The target was a PqqD family protein from unclassified Candidatus Rokubacteria.

Target sequence: MILSKSPATAWRVIEGEAVILSLDTKVFRGLNAVGSRVWELIDGRRSVDEIVTEIVGEFEVAPEVATRDVGTFVAELLEKRLVTAAPP

Starting nanobody sequence: DVQLVESGGGLVQAGGSLRLSCAASGFTFRYAYMYWGRQAPGKGREWVSGINDNGGKTAYASSVKGRFTISRDNAKNTLYLQMNNLKPEDTALYYCAKGPFGQWGDPDYWGQGTQVTVSS

All structures and effects on binding were computed, and none was tested by experiment.

The first design combined Q103F/W104G in the binder's CDR3, and predicted affinity rose over the starting sequence. Q103 had hydrogen-bonded to target R29 and E76 and lain against L31. F103 gave up those bonds, contacted target L31, F73, E76 and L77, and bonded through its backbone to N32, suggesting that an aromatic ring suited this largely nonpolar patch. G104 lost the tryptophan's packing against target G30 but kept the backbone hydrogen bond, and binder Y33 gained a hydrogen bond to target E17. Neither substitution could be credited alone, and the pair became the reference.

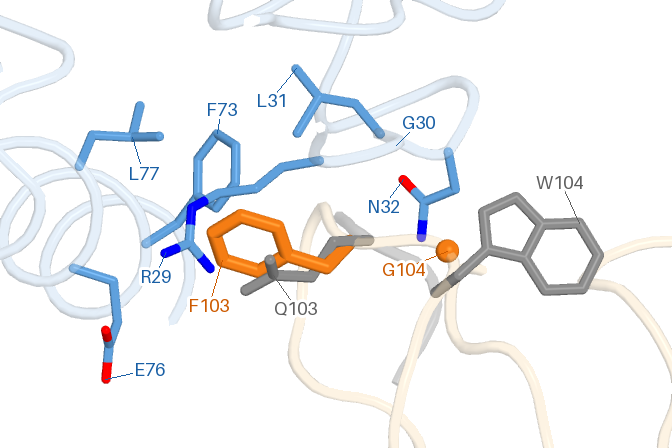
Q103F/W104G near target R29, G30, L31, F73, E76 and L77, with old side chains in gray, new ones in orange and target residues in blue. These views use one predicted model apiece and draw its polar contacts as dashes; the description keeps to bonds found in a majority of the models.

With F103M/G104P, predicted binding was far weaker than for the reference, and no reliable binding mode emerged. Methionine removed the ring that lay against target L31, F73 and L77, while proline may have disrupted the backbone pairing with target G30. The two effects could not be separated.

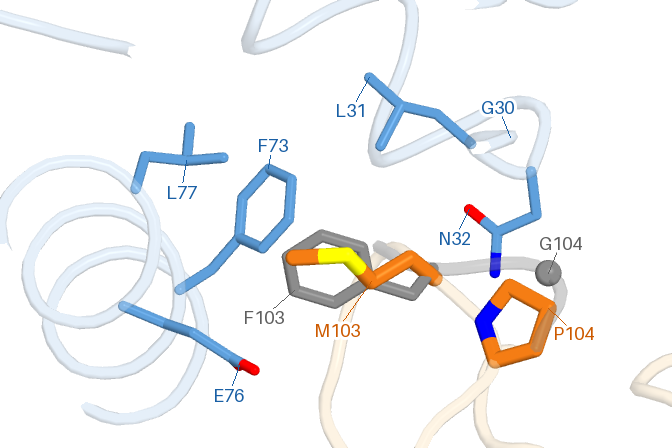
F103M/G104P beside target G30, L31, F73 and L77.

The predicted effect of F101K/F103H was strongly negative, and the binder could not be placed with confidence. In the reference, CDR3 residue F101 sat against target V34, D69, V70 and F73. Exchanging both phenylalanines for charged or more polar side chains probably deprived this helical surface of its hydrophobic partners.

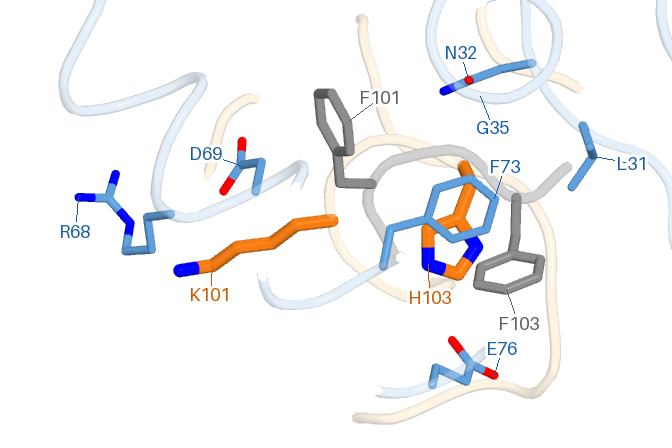
F101K/F103H with target L31, N32, D69, F73 and E76.

G102T, between the two phenylalanines, made the modelled interaction much weaker. G102 had formed a backbone-to-backbone hydrogen bond with target N32, whereas the variant had no dependable pose. Such a close approach of the two main chains may leave no room for a branched side chain.

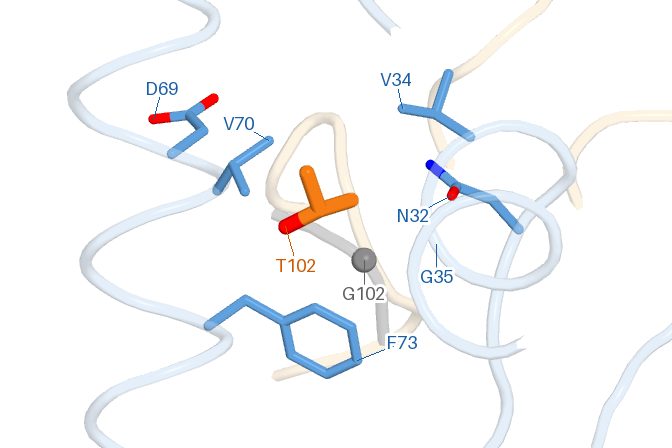
G102T near target N32, V34, G35 and F73.

G102M was predicted to be very harmful as well, and the complex was again poorly defined. Methionine is flexible and unbranched, so branching alone seemed an insufficient explanation. The pairing with target N32 more likely depended on glycine's small size or backbone freedom.

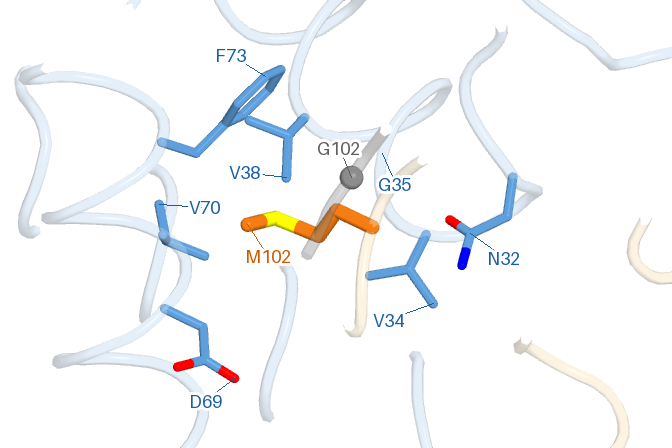
G102M among target N32, V34, G35, V38 and F73.

With F101R, predicted affinity fell sharply, and no convincing pose remained. Arginine could in principle pair with target D69, but the phenylalanine's other partners, V34, V70 and F73, were hydrophobic. Placing a charge among them was probably costly.

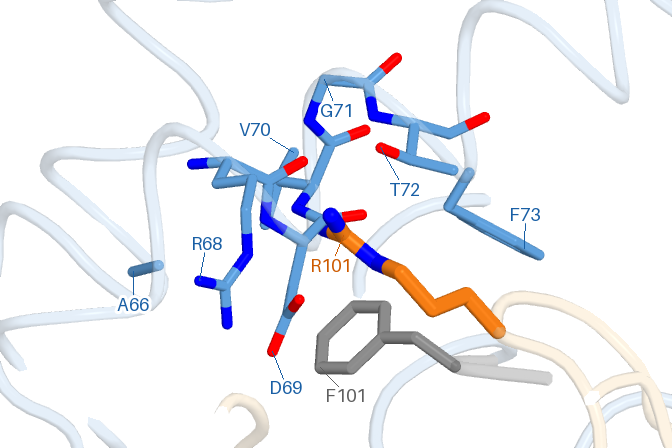
F101R laid onto the reference pose, near target D69, V70 and F73.

K57G, in CDR2, had a negative predicted effect. Neither the lysine nor the glycine made a persistent contact with the target in this comparison, so the contacts did not explain the loss.

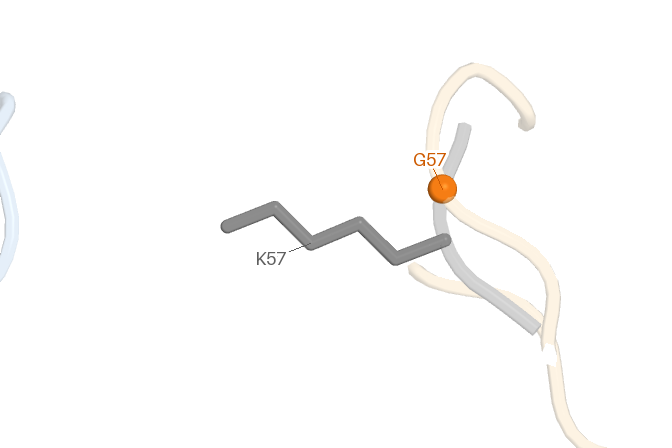
K57G, with no target residue close enough to be drawn.

For F101G/F103M, predicted binding was much weaker, and the binder's placement was uncertain. Glycine removed the side chain that had covered target V34 and V70, and methionine replaced the ring beside target L31 and L77. Lost aromatic packing was a plausible cause, although the share of each substitution was unknown.

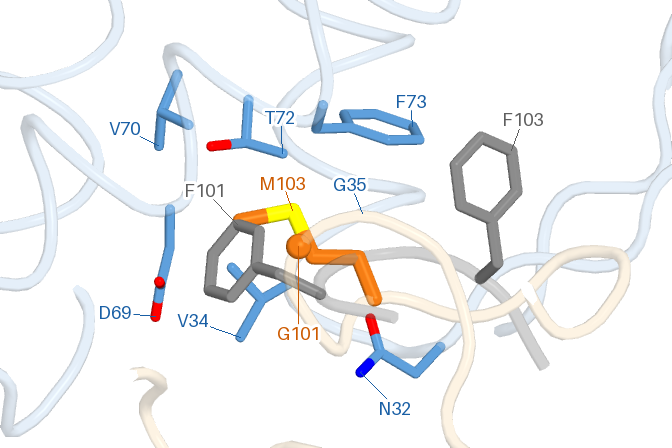
F101G/F103M beside target N32, V34, V70 and F73.

G26D, in CDR1, was predicted to be harmless but brought no gain. The glycine backbone had hydrogen-bonded to target R68, whereas the aspartate only grazed that residue despite its complementary charge. The contact appeared to matter little, and Q103F/W104G remained the reference.

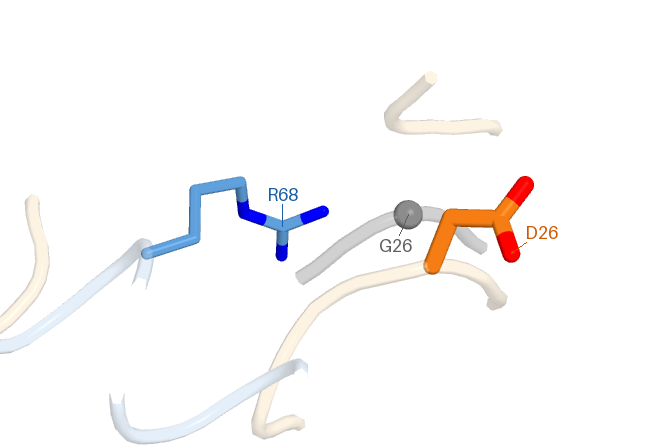
G26D next to target R68.

With F103W, the modelled interaction got stronger. Tryptophan retained the packing against target L31, F73 and L77 and the backbone hydrogen bond to N32. It also reached target R29 and K80 and hydrogen-bonded to E76. The larger ring system with its NH donor seemed well matched to a hydrophobic patch with a charged rim. This design became the reference.

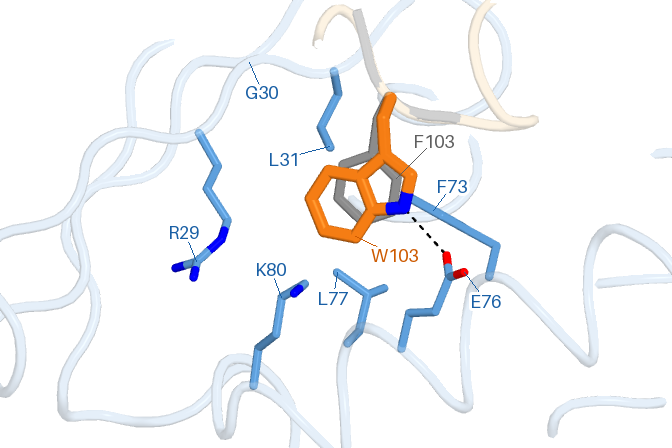
F103W among target R29, L31, F73, E76, L77 and K80.

P100Q/G102F lowered predicted affinity greatly and left no trustworthy model of the complex. In the reference, binder P100 only brushed target N32, while G102 paired with its backbone. A bulky residue at 102 was the likelier cause, given the threonine and methionine results, but P100Q may have contributed.

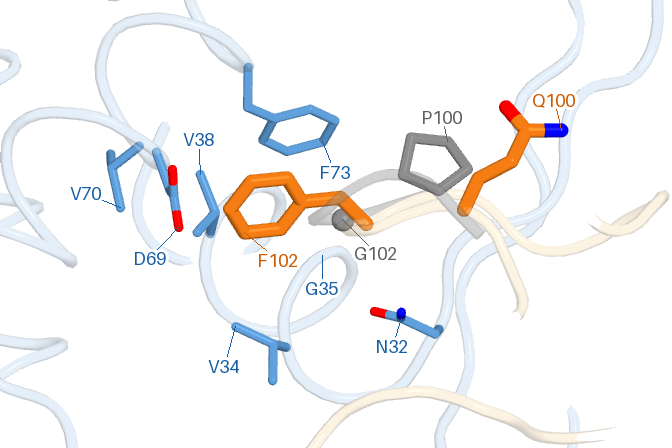
P100Q/G102F near target N32, V34, G35 and F73.

G26R left predicted binding about the same and was not retained. Glycine had only marginal contact with target R68 in this reference, and arginine found no stable partner. Elsewhere, binder R30 lost its packing and salt bridge with target E60, and binder Y31 lost its hydrogen bond to the E60 backbone. New contacts of binder T28 with target V65, and of binder Y31 with target I55 and V61, may have compensated.

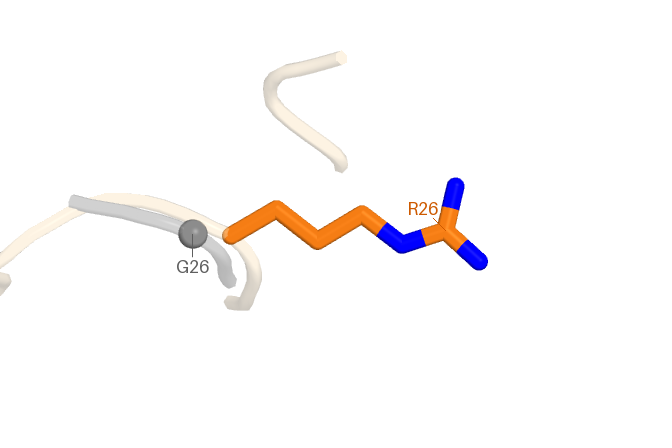
G26R, with no target residue near enough to be shown.

Y31I, in CDR1, was predicted to be helpful. Isoleucine kept the tyrosine's packing against target V34 and F59 but lost its contacts with N32 and E60, suggesting that a compact hydrophobic side chain was sufficient. Binder R30 exchanged its salt bridge with target E60 for a hydrogen bond to that residue's backbone. Binder Y33 gained packing against target E17 and a hydrogen bond to the A33 backbone, and binder D53 no longer lay close to the like-charged target E17. These shifts may have supplied part of the benefit. The design became the reference.

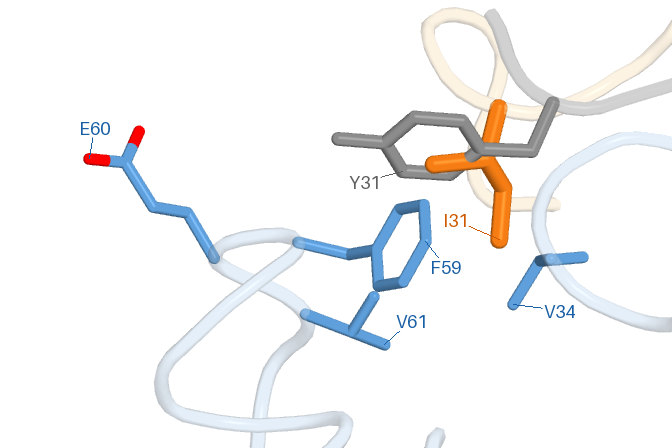
Y31I beside target V34, F59, E60 and V61.

The predicted effect of N54L, in CDR2, was neutral. Neither side chain engaged the target consistently, so the added hydrophobic group apparently had nothing to rest against. N54 was kept.

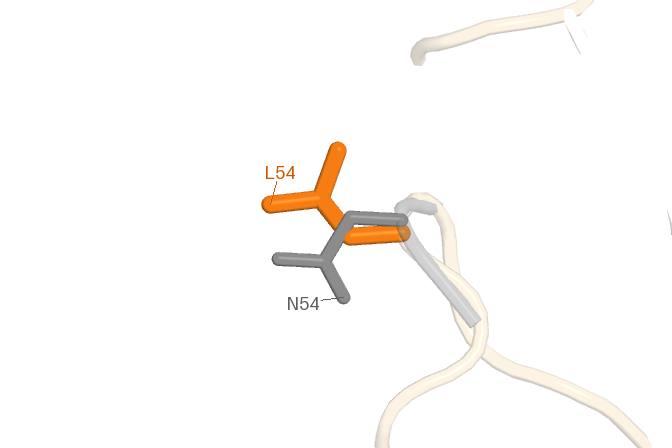
N54L, with no target residue within drawing distance.

With R30Y/P100M, predicted affinity fell. In CDR1, Y30 preserved the arginine's hydrogen bonds to the backbone of target F59 and E60, but lost the packing against E60 and carried no positive charge to complement it. In CDR3, M100 kept the backbone hydrogen bond to target N32 that proline made in this reference. Either substitution could have been responsible.

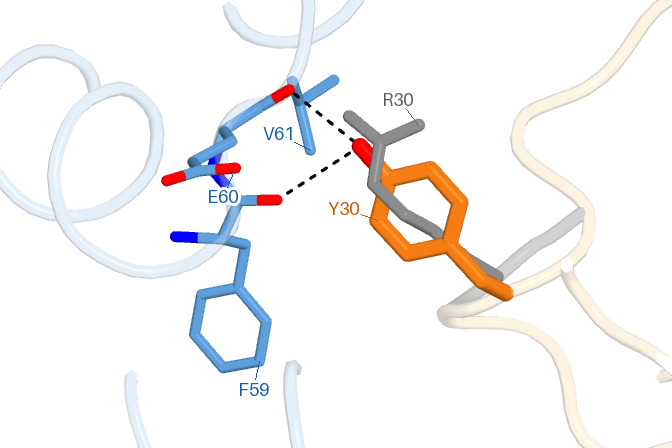
R30Y near target F59, E60 and V61.

P100S alone also weakened the modelled interaction. The backbone hydrogen bond to target N32 persisted, so the contacts offered no explanation. Proline may have helped hold CDR3 in shape, which would fit the losses in the designs containing glutamine or methionine there.

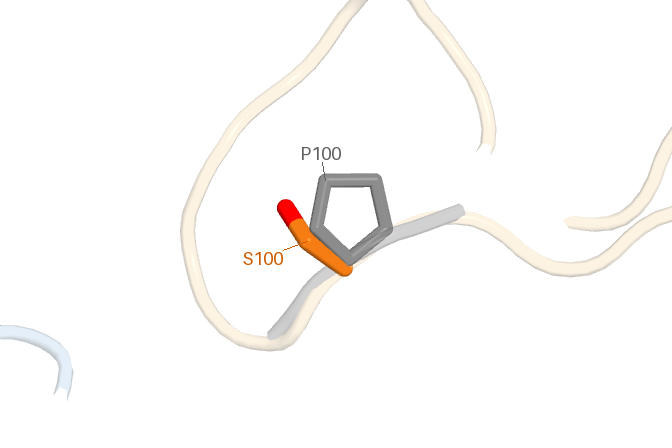
P100S, with no target residue close enough to appear.

F101R/G105Y had a strongly negative predicted effect, and no binding mode was well supported. The arginine replaced the ring that lay against target V34, V70 and F73, while binder G105, also in CDR3, had only skimmed target G30. Because F101R alone had been so damaging earlier, little could be inferred about the tyrosine.

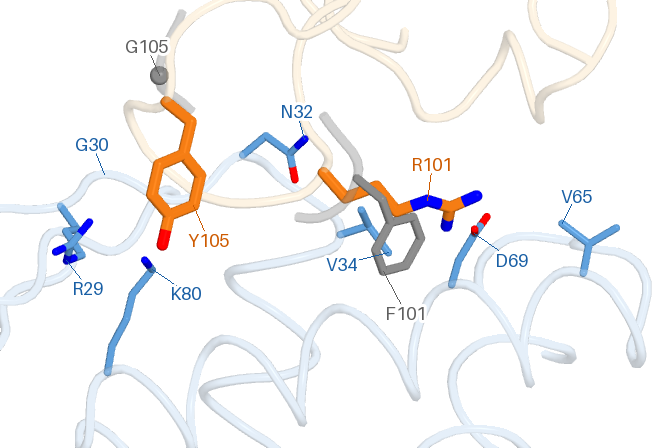
F101R/G105Y laid onto the reference pose, with target R29, G30, V34 and D69.

Y33V, in CDR1, made predicted binding far weaker. The tyrosine had rested against target E17 and N32 and hydrogen-bonded to E17 and the A33 backbone. Valine kept only a glancing contact with N32, presumably because it lacked both the reach and the hydroxyl. A new contact between binder T28 and target V61 did not make up the difference.

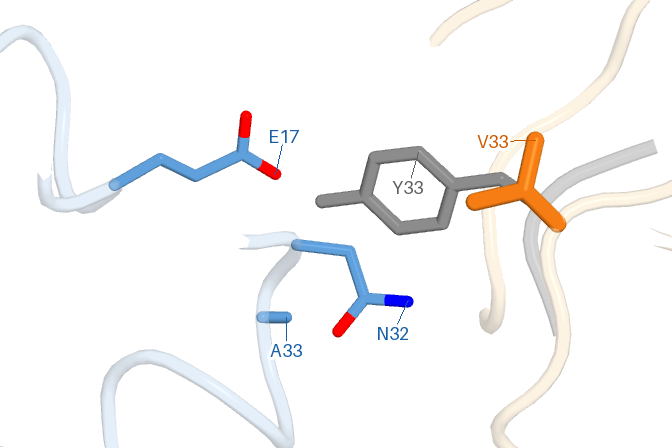
Y33V beside target E17, N32 and A33.

F101R, retested alone in the reference carrying I31 and W103, was again predicted to be very harmful. The binder had no reliable pose, suggesting that the gains at those positions could not replace the phenylalanine's packing against target V34, D69, V70 and F73.

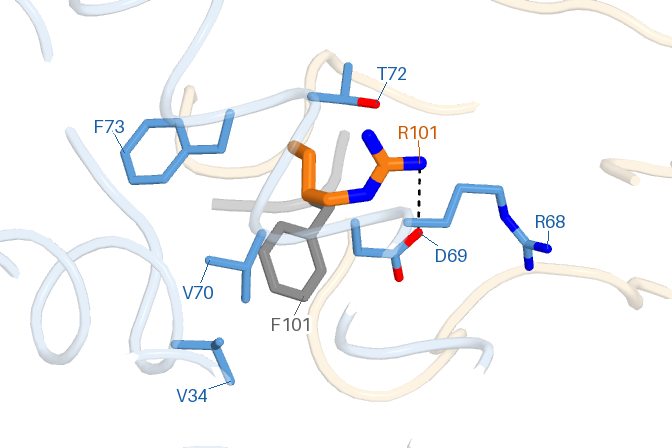
F101R among target V34, D69, V70 and F73.

The best design overall was Y31I/Q103W/W104G, and its predicted binding was far stronger than that of the starting nanobody, with a confidently modelled interface.

Final sequence: DVQLVESGGGLVQAGGSLRLSCAASGFTFRIAYMYWGRQAPGKGREWVSGINDNGGKTAYASSVKGRFTISRDNAKNTLYLQMNNLKPEDTALYYCAKGPFGWGGDPDYWGQGTQVTVSS

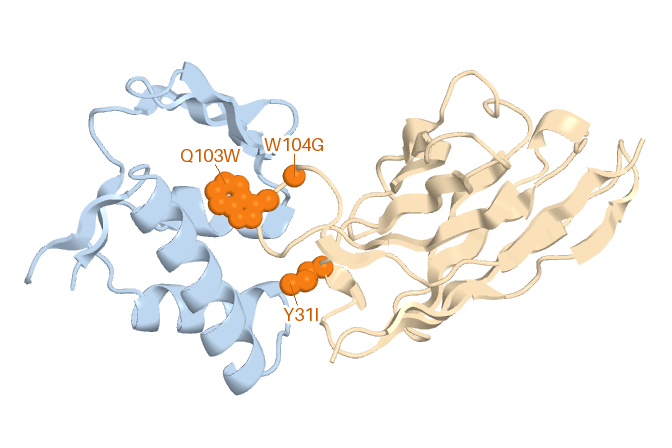
The whole final complex, with the target in pale blue, the binder in pale orange and the side chains that differ from the start as orange spheres.

Taken together, the predictions favored a CDR3 with two aromatic anchors and a backbone lying close to the target. Binder F101 covered target V34, V70 and F73, while W103 spanned target L31, F73 and L77 and hydrogen-bonded to E76. Binder G102 and G104 paired with the backbone of target N32 and G30, respectively, although glycine at 104 was never tested in isolation. Proline was preferred at binder position 100.

In CDR1, the predictions favored a compact hydrophobic residue at 31 against target V34 and F59, and a tyrosine at 33 reaching target E17 and A33. Arginine at binder position 30, beside target E60, had less direct support. Lysine at binder position 57 appeared worth keeping, and in the final model it formed a salt bridge with target E15 and a hydrogen bond to its backbone. Binder positions 26 and 54 tolerated the substitutions tried without benefit. The changes most clearly disfavored were a positive charge at 101, a side chain at 102 and a short nonpolar replacement for Y33.